Recognition of a BrnT family toxin by an antibody Fv

An arginine on a helix of the target, a BrnT family toxin, lay where the two chains of an antibody Fv met. Two histidines, a tyrosine and a lysine shared its helical surface, and neighbouring strands offered a hydrophobic patch. Every structure and binding outcome described here came from computation rather than experiment.

Toxin sequence: MKREILIEWDRKSSDHIYRHNISEKEVENVVNGRILIRNTSRKEEKLKEVIGESYERILFIVLKLYGNRYKVITARDATRAEKRLYMKRGK

Starting Fv: VH: QVQLVQSGAEVKKPGASVKVSCKAFGYTFTGFGLHWVRQAPGQGLEWVGWINPKSGYTNYAQKFQGRVTMTRDTSISTAYMELSRLRSDDTAVYYCARESRTENGADIWGQGTMVTVSS VL: DIQMTQSPSSVSASVGDRVTIACRASESVYFLLNWYQQRPGKAPQLLIYAASGLQSGVPSRFSGSGSGTDFTLTINSLQPEDFATYYCQQYWDTPETFGGGTKLEIK

A model of the two together, with the target as the first chain:
């Protein structure tokens, strides 16, 4: 796919994913694979919600664009409902 | 079934150390992060830090840096928090709490461990 | 550190009342805010996650709203079991600071 999501890692972003036992590699796998993109509330400036998969682990990731790179605001395992939505969209 | 069981109350003198344990039941211990939170008598909640039980990676609130050590023994599904150079204002109930995988909060809490520091 | 300010610090209310508790962060925490309930002598319990998500098993009379710096917990039709202390907590940055608490008392 031609969309490339470039992640800029910093201590805060890394700490956020480590709390859920998620590695930077897993996040990179998700954003470079097939993803479902959802918009968050308009009150959250330019946040993208991404649902995707790394080796059968389905993650929910919130990204914010800074220049030409994204920062991870938070990431976690997808809920049952989010997994169903991801599977339903099948693209 | 899913629960966190903490060690019993402790009475310590200033300058001593205390080590509180938190044993996990009913879930895969290494699959969830753990927080430590304390509450002085009549006061609010204060975040102490967290540990990733799989890796052992820790993050502490700055005010405890150098005095707190969080560890775990994965073979017995138990986390530990050790606080050294105790002073009277460390008197509090200390909680361990499991971070939810799919919600962004602590969904399971231990019963708390009262640590009393007095001369 | 991000400061979390709750108001009011205490409130007296009757069963059936609607109660609103405010939480303000010293800088934006996006939507990364939890609400906890603590009954006397008990460990805290998660009520609301991600500013507005209702934790499993929590009655629908509880709701959360807000983003950025200003957040609200609302309890509709107060019940006897709701008399407790309520805390907000941000989890955007470490330390994951709590608000000072709001004690909800029976009038």
């Amino acid at each position: 796919m031609k969309r490339e999501i470039l992640i800029e890692w910093d201590r805060k972003s890394s700490d956020h994913i480590y709390r859920h036992n998620i590695s930077e590699k897993e996040v990179e796998n998700v954003v470079n694979g097939r993803i479902l993109i959802r918009n968050t509330s308009r009150k959250e400036e330019k946040l993208k919600e991404v649902i995707g998969e790394s080796y059968e682990r389905i993650l929910f990731i919130v990204l914010k664009l800074y220049g030409n790179r994204y920062k991870v605001i938070t990431a976690r395992d997808a809920t049952r409902a989010e997994k169903r939505l991801y599977m339903k969209r099948g693209k | 079934q899913v629960q966190l069981v903490q060690s019993g109350a402790e009475v310590k003198k200033p300058g001593a150390s205390v080590k509180v344990s938190c044993k996990a039941f009913g879930y895969t211990f290494t699959g969830f992060g753990l927080h430590w939170v304390r509450q002085a008598p009549g006061q609010g909640l204060e975040w102490v830090g967290w540990i990733n039980p799989k890796s052992g990676y820790t993050n502490y609130a700055q005010k405890f840096q150098g005095r707190v050590t969080m560890t775990r023994d994965t073979s017995i599904s138990t986390a530990y928090m050790e606080l050294s150079r105790l002073r009277s204002d460390d008197t509090a109930v200390y909680y361990c709490a499991r971070e939810s995988r799919t919600e962004n909060g602590a969904d399971i809490w231990g019963q708390g461990t009262m640590v009393t520091v007095s001369s | 550190d991000i400061q979390m300010t709750q108001s009011p610090s205490s409130v007296s209310a009757s069963v059936g009342d609607r109660v609103t508790i405010a939480c303000r962060a010293s800088e934006s925490v996006y939507f990364l805010l939890n609400w906890y309930q603590q009954r006397p002598g008990k460990a805290p319990q998660l009520l609301i996650y991600a500013a507005s998500g209702l934790q499993s098993g929590v009655p629908s009379r509880f709701s959360g709203s807000g983003s950025g710096t200003d957040f609200t917990l609302t309890i509709n039709s107060l019940q006897p079991e709701d008399f407790a202390t309520y805390y907000c907590q941000q989890y955007w940055d470490t330390p994951e600071t709590f608000g000072g608490g709001t004690k909800l008392e029976i009038k």

Numbering runs sequentially along each chain, not by an antibody scheme. Binder residues are marked VH or VL, and unmarked residues belong to the toxin. At the outset the arginine, R19, formed salt bridges with VH E99 and VL E96 and rested against VH W50 and VL Y91.

The first round made VL D93Y in CDR-L3, replacing an aspartate that lay against K12 and formed a salt bridge with it. Carrying this mutation, the Fv was predicted to be a far weaker binder than the starting design. The tyrosine could not be placed reliably, and loss of the charge pair was the likely cost.

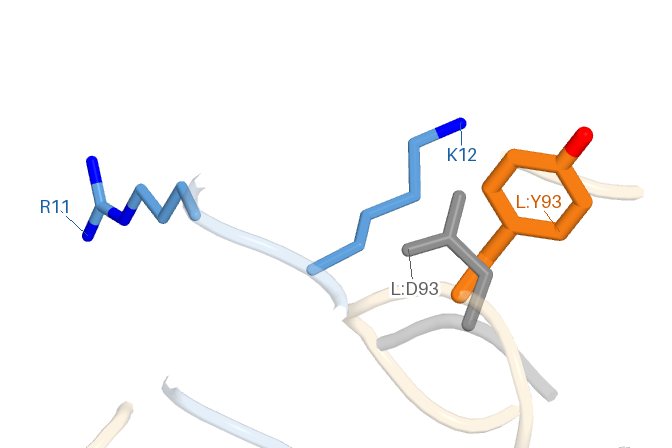
VL D93Y is shown near toxin R11 and K12, with the old side chain gray, the new one orange and the toxin residues blue. Dashes in these pictures mark polar contacts in a single prediction; the text goes by what most predictions agree on, which may be fewer bonds.

Round two tried VL F31L in CDR-L1, where the phenylalanine covered L47 and V62. In silico, affinity declined relative to the starting design, which was still the current lead. Leucine only grazed R42, L47 and V62, suggesting that it was too small to cover the patch.

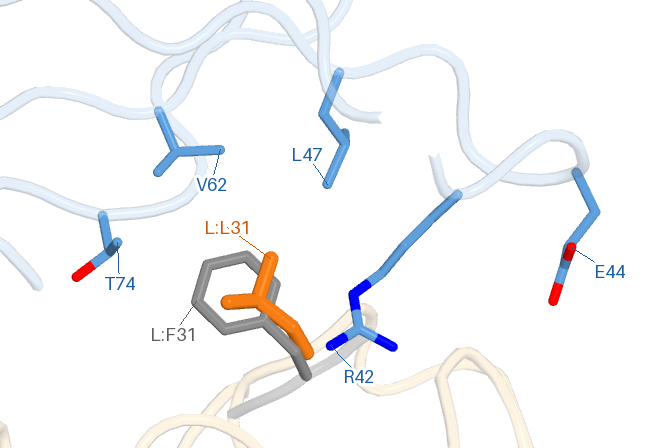
VL F31L is shown with toxin R42, L47 and V62.

In round three, VH T30N changed a CDR-H1 residue whose backbone hydrogen-bonded to N21. With asparagine, the modelled complex seemed about as tightly bound, and the mutation was not kept. The bond survived, as one made by the main chain often can.

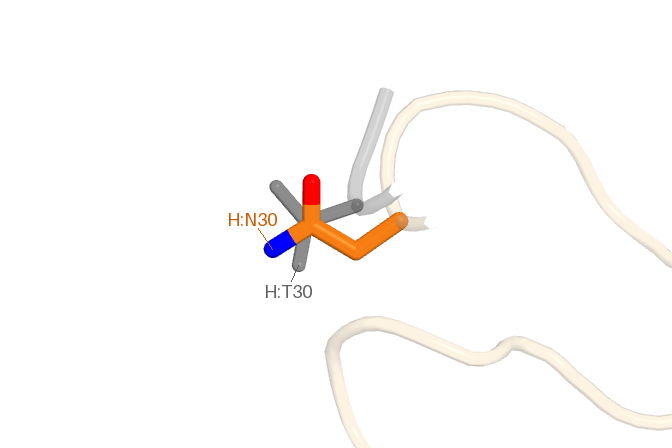
VH T30N is shown with no toxin residue close enough to draw.

Round four combined VH R101Y + VL D93I. The CDR-H3 arginine had only brushed H20, R76 and D77, while the aspartate paired with K12. The double mutant was predicted to be a far weaker binder than the current lead. Tyrosine lay against H20 and N21 and hydrogen-bonded to the latter, while isoleucine touched K12 without a salt bridge. The lost charge echoed round one, although the two effects were not separated.

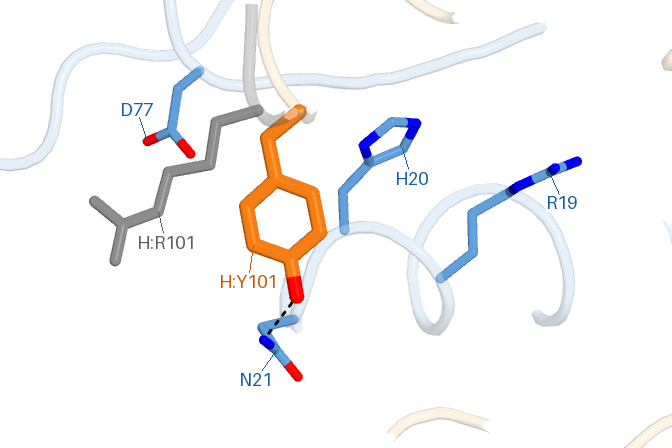
VH R101Y is shown with toxin R19, H20, N21 and D77.

Round five introduced VL W92M in CDR-L3. The tryptophan contacted K12, H16 and I73, and its backbone hydrogen-bonded to H16. Computed affinity was on par with the current lead, which stayed in place. Methionine retained the backbone bond and the I73 contact, and VL Y30 reached L47, so the large indole appeared dispensable.

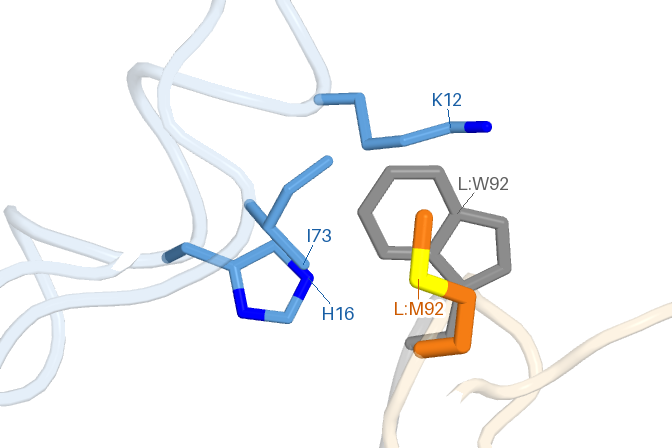
VL W92M is shown with toxin K12, H16 and I73.

Round six returned to the arginine that skirted H20, R76 and D77, with VH R101W. The modelled complex seemed more loosely bound. Tryptophan reached T79, but packing was lost between VH Y57 and Y18, VH E99 and H20, and VL L32 and T74. Its bulk may have unsettled the wider interface.

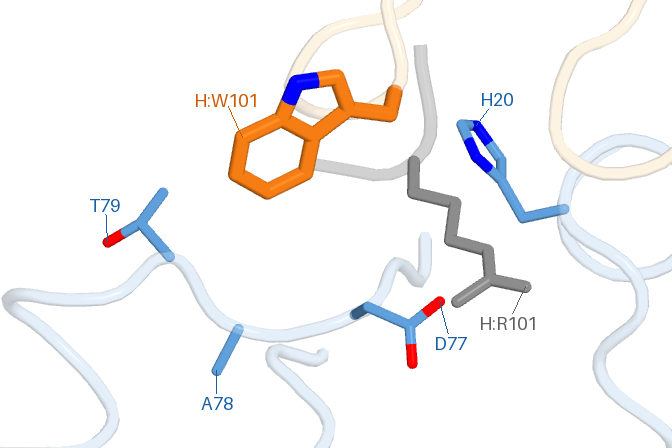
VH R101W is shown with toxin H20, D77 and T79.

In round seven, VH T30V exchanged a hydroxyl for a methyl on the residue whose backbone bonded to N21. Carrying valine, the Fv was expected to bind much like the current lead, and did not replace it. The bond again persisted, implying that this side chain mattered little.

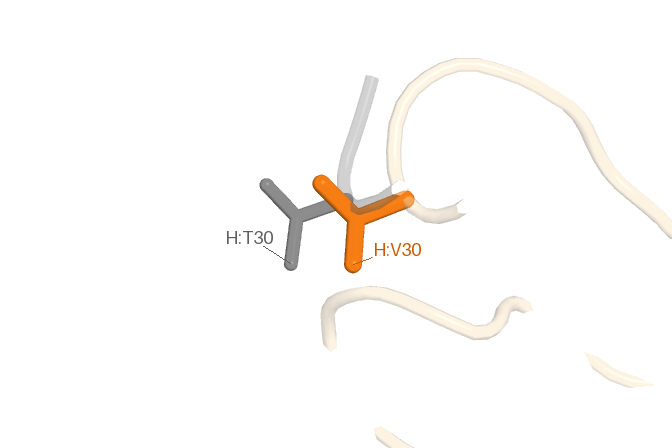
VH T30V is shown without toxin residues, none being near enough to draw.

Round eight made VL Y91E in CDR-L3, where tyrosine leaned on R19 and bonded to H16 through its backbone. In silico, affinity declined. Glutamate made backbone hydrogen bonds to H16 and R19 but no salt bridge, and the bonds from VH N104 to H20 and VL W92 to H16 disappeared. Already paired with two glutamates, R19 probably gained more from an aromatic face than from another acid.

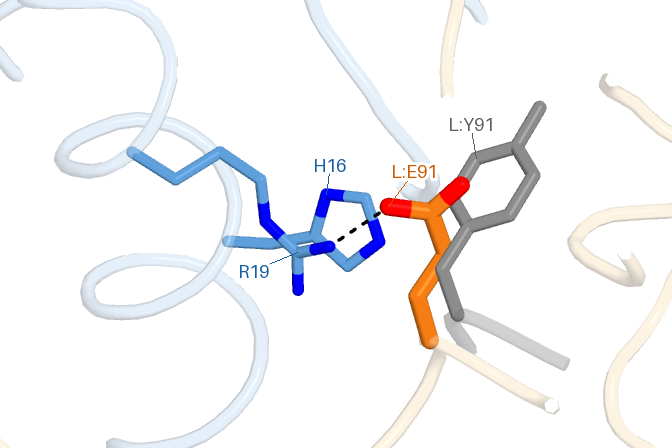
VL Y91E is shown with toxin H16 and R19.

Round nine tried VH Y57H in CDR-H2, replacing a tyrosine that hydrogen-bonded to D15 and rested on Y18. With histidine, the predicted complex seemed about as tightly bound, and the lead was unchanged. Histidine found no lasting contact, and the bonds from VH T30 to N21 and VH N59 to D15 were lost, while VL W92 reached K71. These contacts did not readily explain the even result.

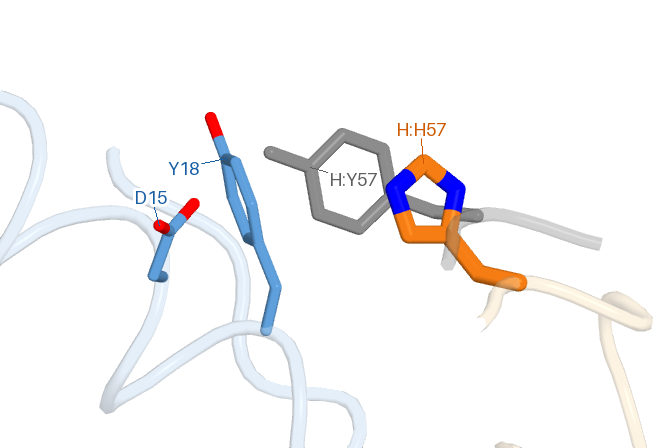
VH Y57H is shown with toxin D15 and Y18.

In round ten, VH R101H put a smaller ring in place of the arginine near H20, R76 and D77. This Fv was predicted to be a weaker binder, despite a backbone hydrogen bond from the histidine to H20 and a new salt bridge from VL E27 to K12. All three replacements at this position had given up a flexible cation near D77, a possible common cause.

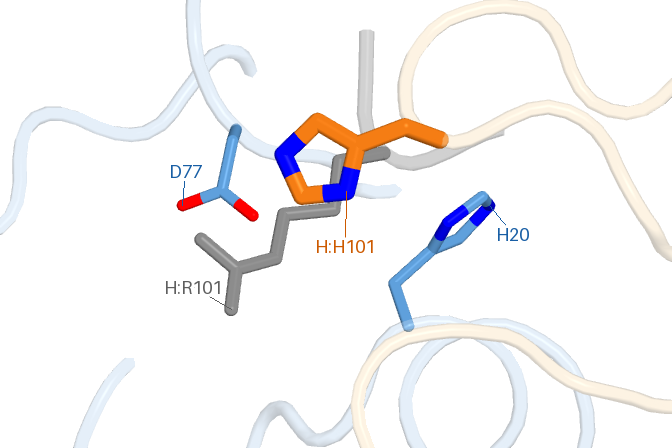
VH R101H is shown with toxin H20 and D77.

Round eleven combined VH N59K + VL D93W, altering a CDR-H2 asparagine that hydrogen-bonded to D15 and the aspartate paired with K12. Computed affinity fell below that of the current lead. Lysine formed a salt bridge with D15 but came close to the like charge of R11, while tryptophan merely lay against K12. Either the repulsion or the missing K12 charge pair could have been responsible.

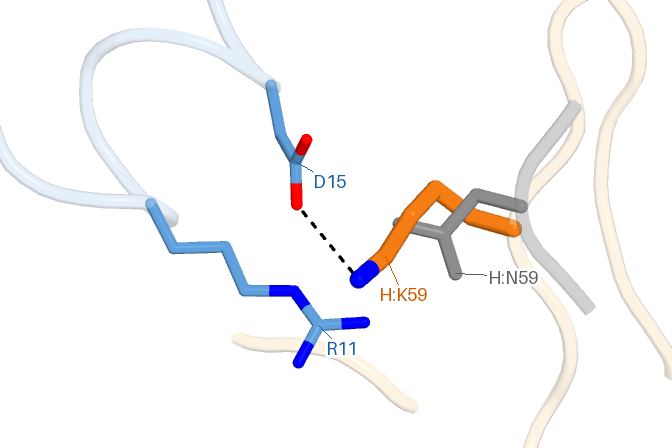
VH N59K is shown with toxin R11 and D15.

Round twelve combined VH S55D + VL W92F. The CDR-H2 serine had no consistent contact, whereas the tryptophan touched K12, H16 and I73. With both mutations, the modelled complex seemed more tightly bound, and it became the current lead. Aspartate lightly touched Y18, and phenylalanine kept only the K12 contact. Elsewhere, VH N104 settled against R76 and VL E96 against R19, while VH N52 lost its bond to Y18 and VH K54 its contact with N21. The interface may have shifted favorably, but neither mutation could be credited alone.

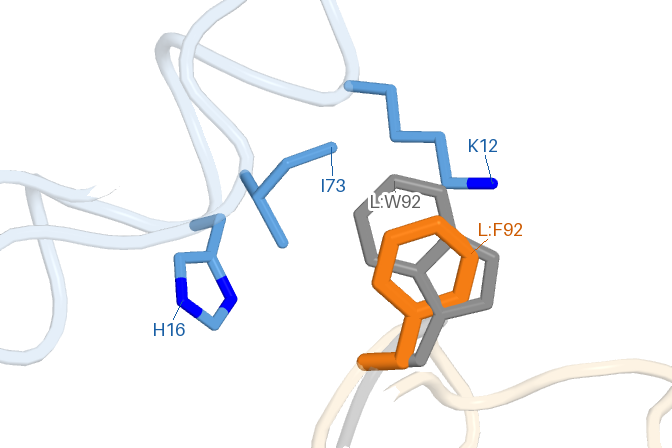
VL W92F is shown with toxin K12, H16 and I73.

Round thirteen made VH T102R in CDR-H3, where threonine sat against D77 and T79. Carrying arginine, the Fv was expected to bind more weakly than the new lead. The longer side chain touched D77 without a salt bridge and left T79, and the recently gained packing on R76 and R19 vanished. A compact residue apparently fitted better.

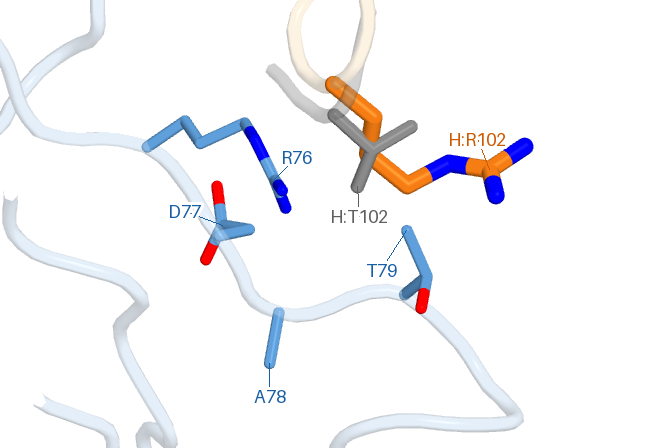
VH T102R is shown with toxin R76, D77 and T79.

Round fourteen repeated VL F31L on the current lead, in which the phenylalanine contacted R42, L47 and V62. In silico, affinity declined steeply. Leucine held no stable contact, although VL L32 reached I73. Losses in two backgrounds suggested that this patch needed the reach and breadth of the ring.

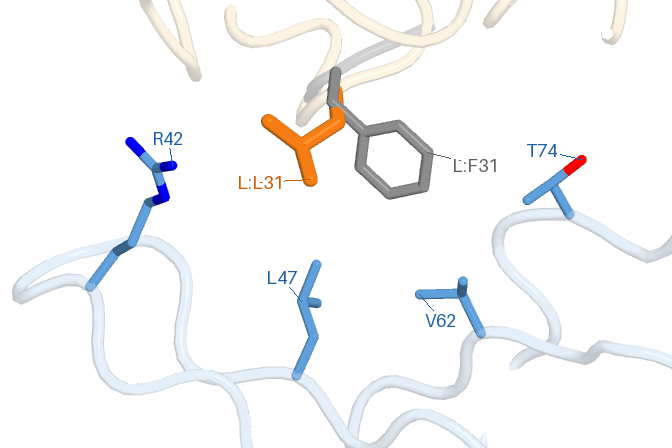
VL F31L is shown with toxin R42, L47, V62 and T74.

In round fifteen, VH G33S added a side chain to a CDR-H1 glycine that scarcely reached R19. With serine, the predicted complex seemed more tightly bound, and the mutation was carried forward. Serine nestled against R19 and hydrogen-bonded to its backbone, and VH N52 recovered its bond to the backbone of Y18. The small polar group probably filled a gap beside the toxin's main chain.

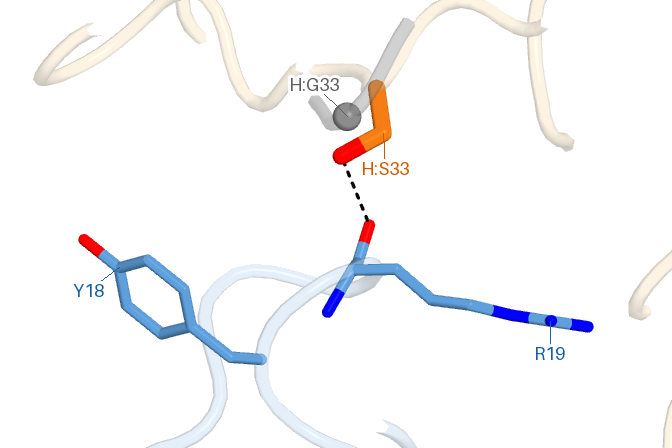
VH G33S is shown with toxin Y18 and R19.

Round sixteen tried VH N59A, trimming an asparagine that by then only grazed D15. The variant was predicted to bind much like the current lead and was not adopted. Alanine made no persistent contact, and VH Y57 lost its packing on D15, while VL E96 regained its own on R19. The asparagine seemed to contribute little.

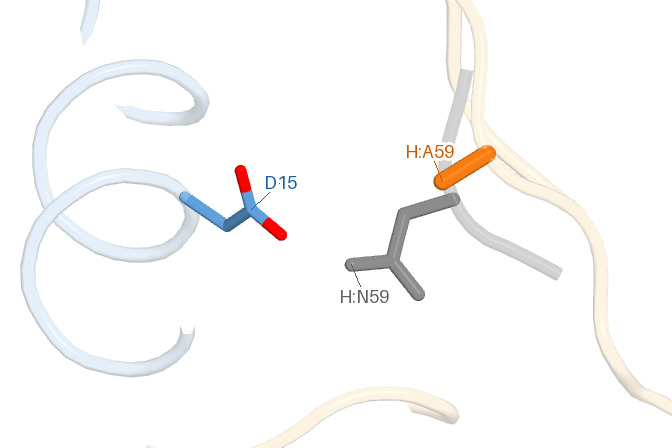
VH N59A is shown with toxin D15.

Round seventeen made VH E99V in CDR-H3. The glutamate formed a salt bridge with R19 and both touched and hydrogen-bonded to H20. Computed affinity improved, and the variant became the current lead. Valine and VH H35 now pressed against R19, VH K54 bonded to N21, and VH R101 met D77, although VL Y30 lost its bond to Y66 and VL F31 its contact with L47. Burying a carboxylate means stripping away its water, and with VL E96 still available to pair with R19, nonpolar packing may have been the better exchange.

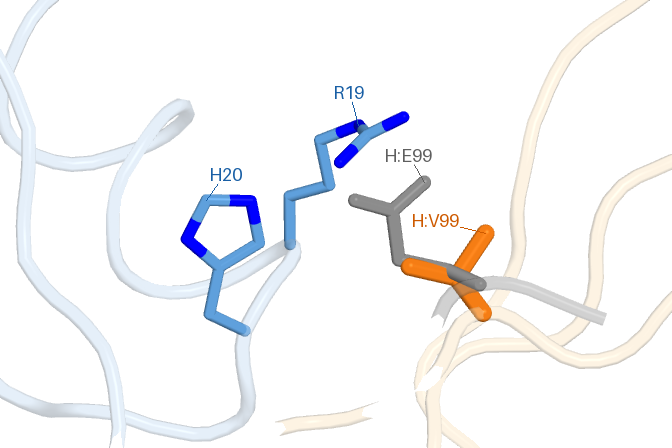
VH E99V is shown with toxin R19 and H20.

In round eighteen, VH V99A shortened the valine lying against R19. With alanine, the modelled complex seemed more loosely bound, so valine stayed. Alanine hardly reached R19, and the new contacts of VH H35, VH K54 and VH R101 were lost, despite VL gains at R42, E45 and L47. Valine's volume therefore appeared to matter, beyond its lack of charge.

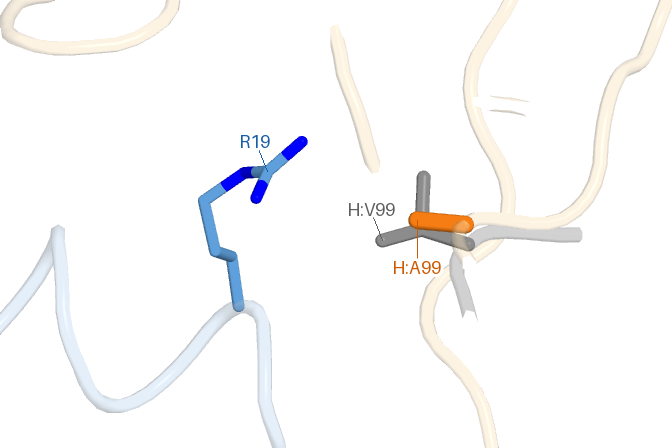
VH V99A is shown with toxin R19.

The best design overall was the lead from round seventeen, carrying VH G33S + VH S55D + VH E99V + VL W92F. It was predicted to bind far better than the starting Fv, and its interface was modelled with confidence.

Final Fv: VH: QVQLVQSGAEVKKPGASVKVSCKAFGYTFTGFSLHWVRQAPGQGLEWVGWINPKDGYTNYAQKFQGRVTMTRDTSISTAYMELSRLRSDDTAVYYCARVSRTENGADIWGQGTMVTVSS VL: DIQMTQSPSSVSASVGDRVTIACRASESVYFLLNWYQQRPGKAPQLLIYAASGLQSGVPSRFSGSGSGTDFTLTINSLQPEDFATYYCQQYFDTPETFGGGTKLEIK

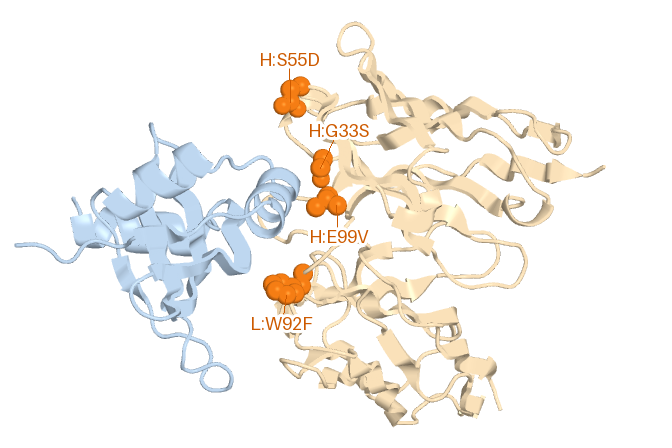
The whole final complex is shown with the toxin pale blue, the Fv pale orange and the side chains that differ from the start as orange spheres.

The predictions favored a binder that enclosed R19 closely: aromatic faces at VH W50 and VL Y91, an acid at VL E96, a small hydrogen-bonding residue at VH S33 and a branched nonpolar one at VH V99. Around this centre, CDR-H2 supplied hydrogen bonds to D15, Y18 and N21, and VH N104 held H20. They also favored a ring at VL F31 over the V62 patch, and an arginine and a compact neighbour at VH R101 and VH T102 beside D77, with which that arginine finally formed a salt bridge. An acid was preferred at VL D93 near K12, although the final model showed only packing there. VH D55 and VL F92 were supported only as a pair.

VH T30, VH Y57 and VH N59 tolerated the single mutations tried. The changes to avoid, by these predictions, were giving up the ring at VL F31 or VL Y91, making VL D93 hydrophobic, putting a ring in place of VH R101, lengthening VH T102 to arginine and shrinking VH V99.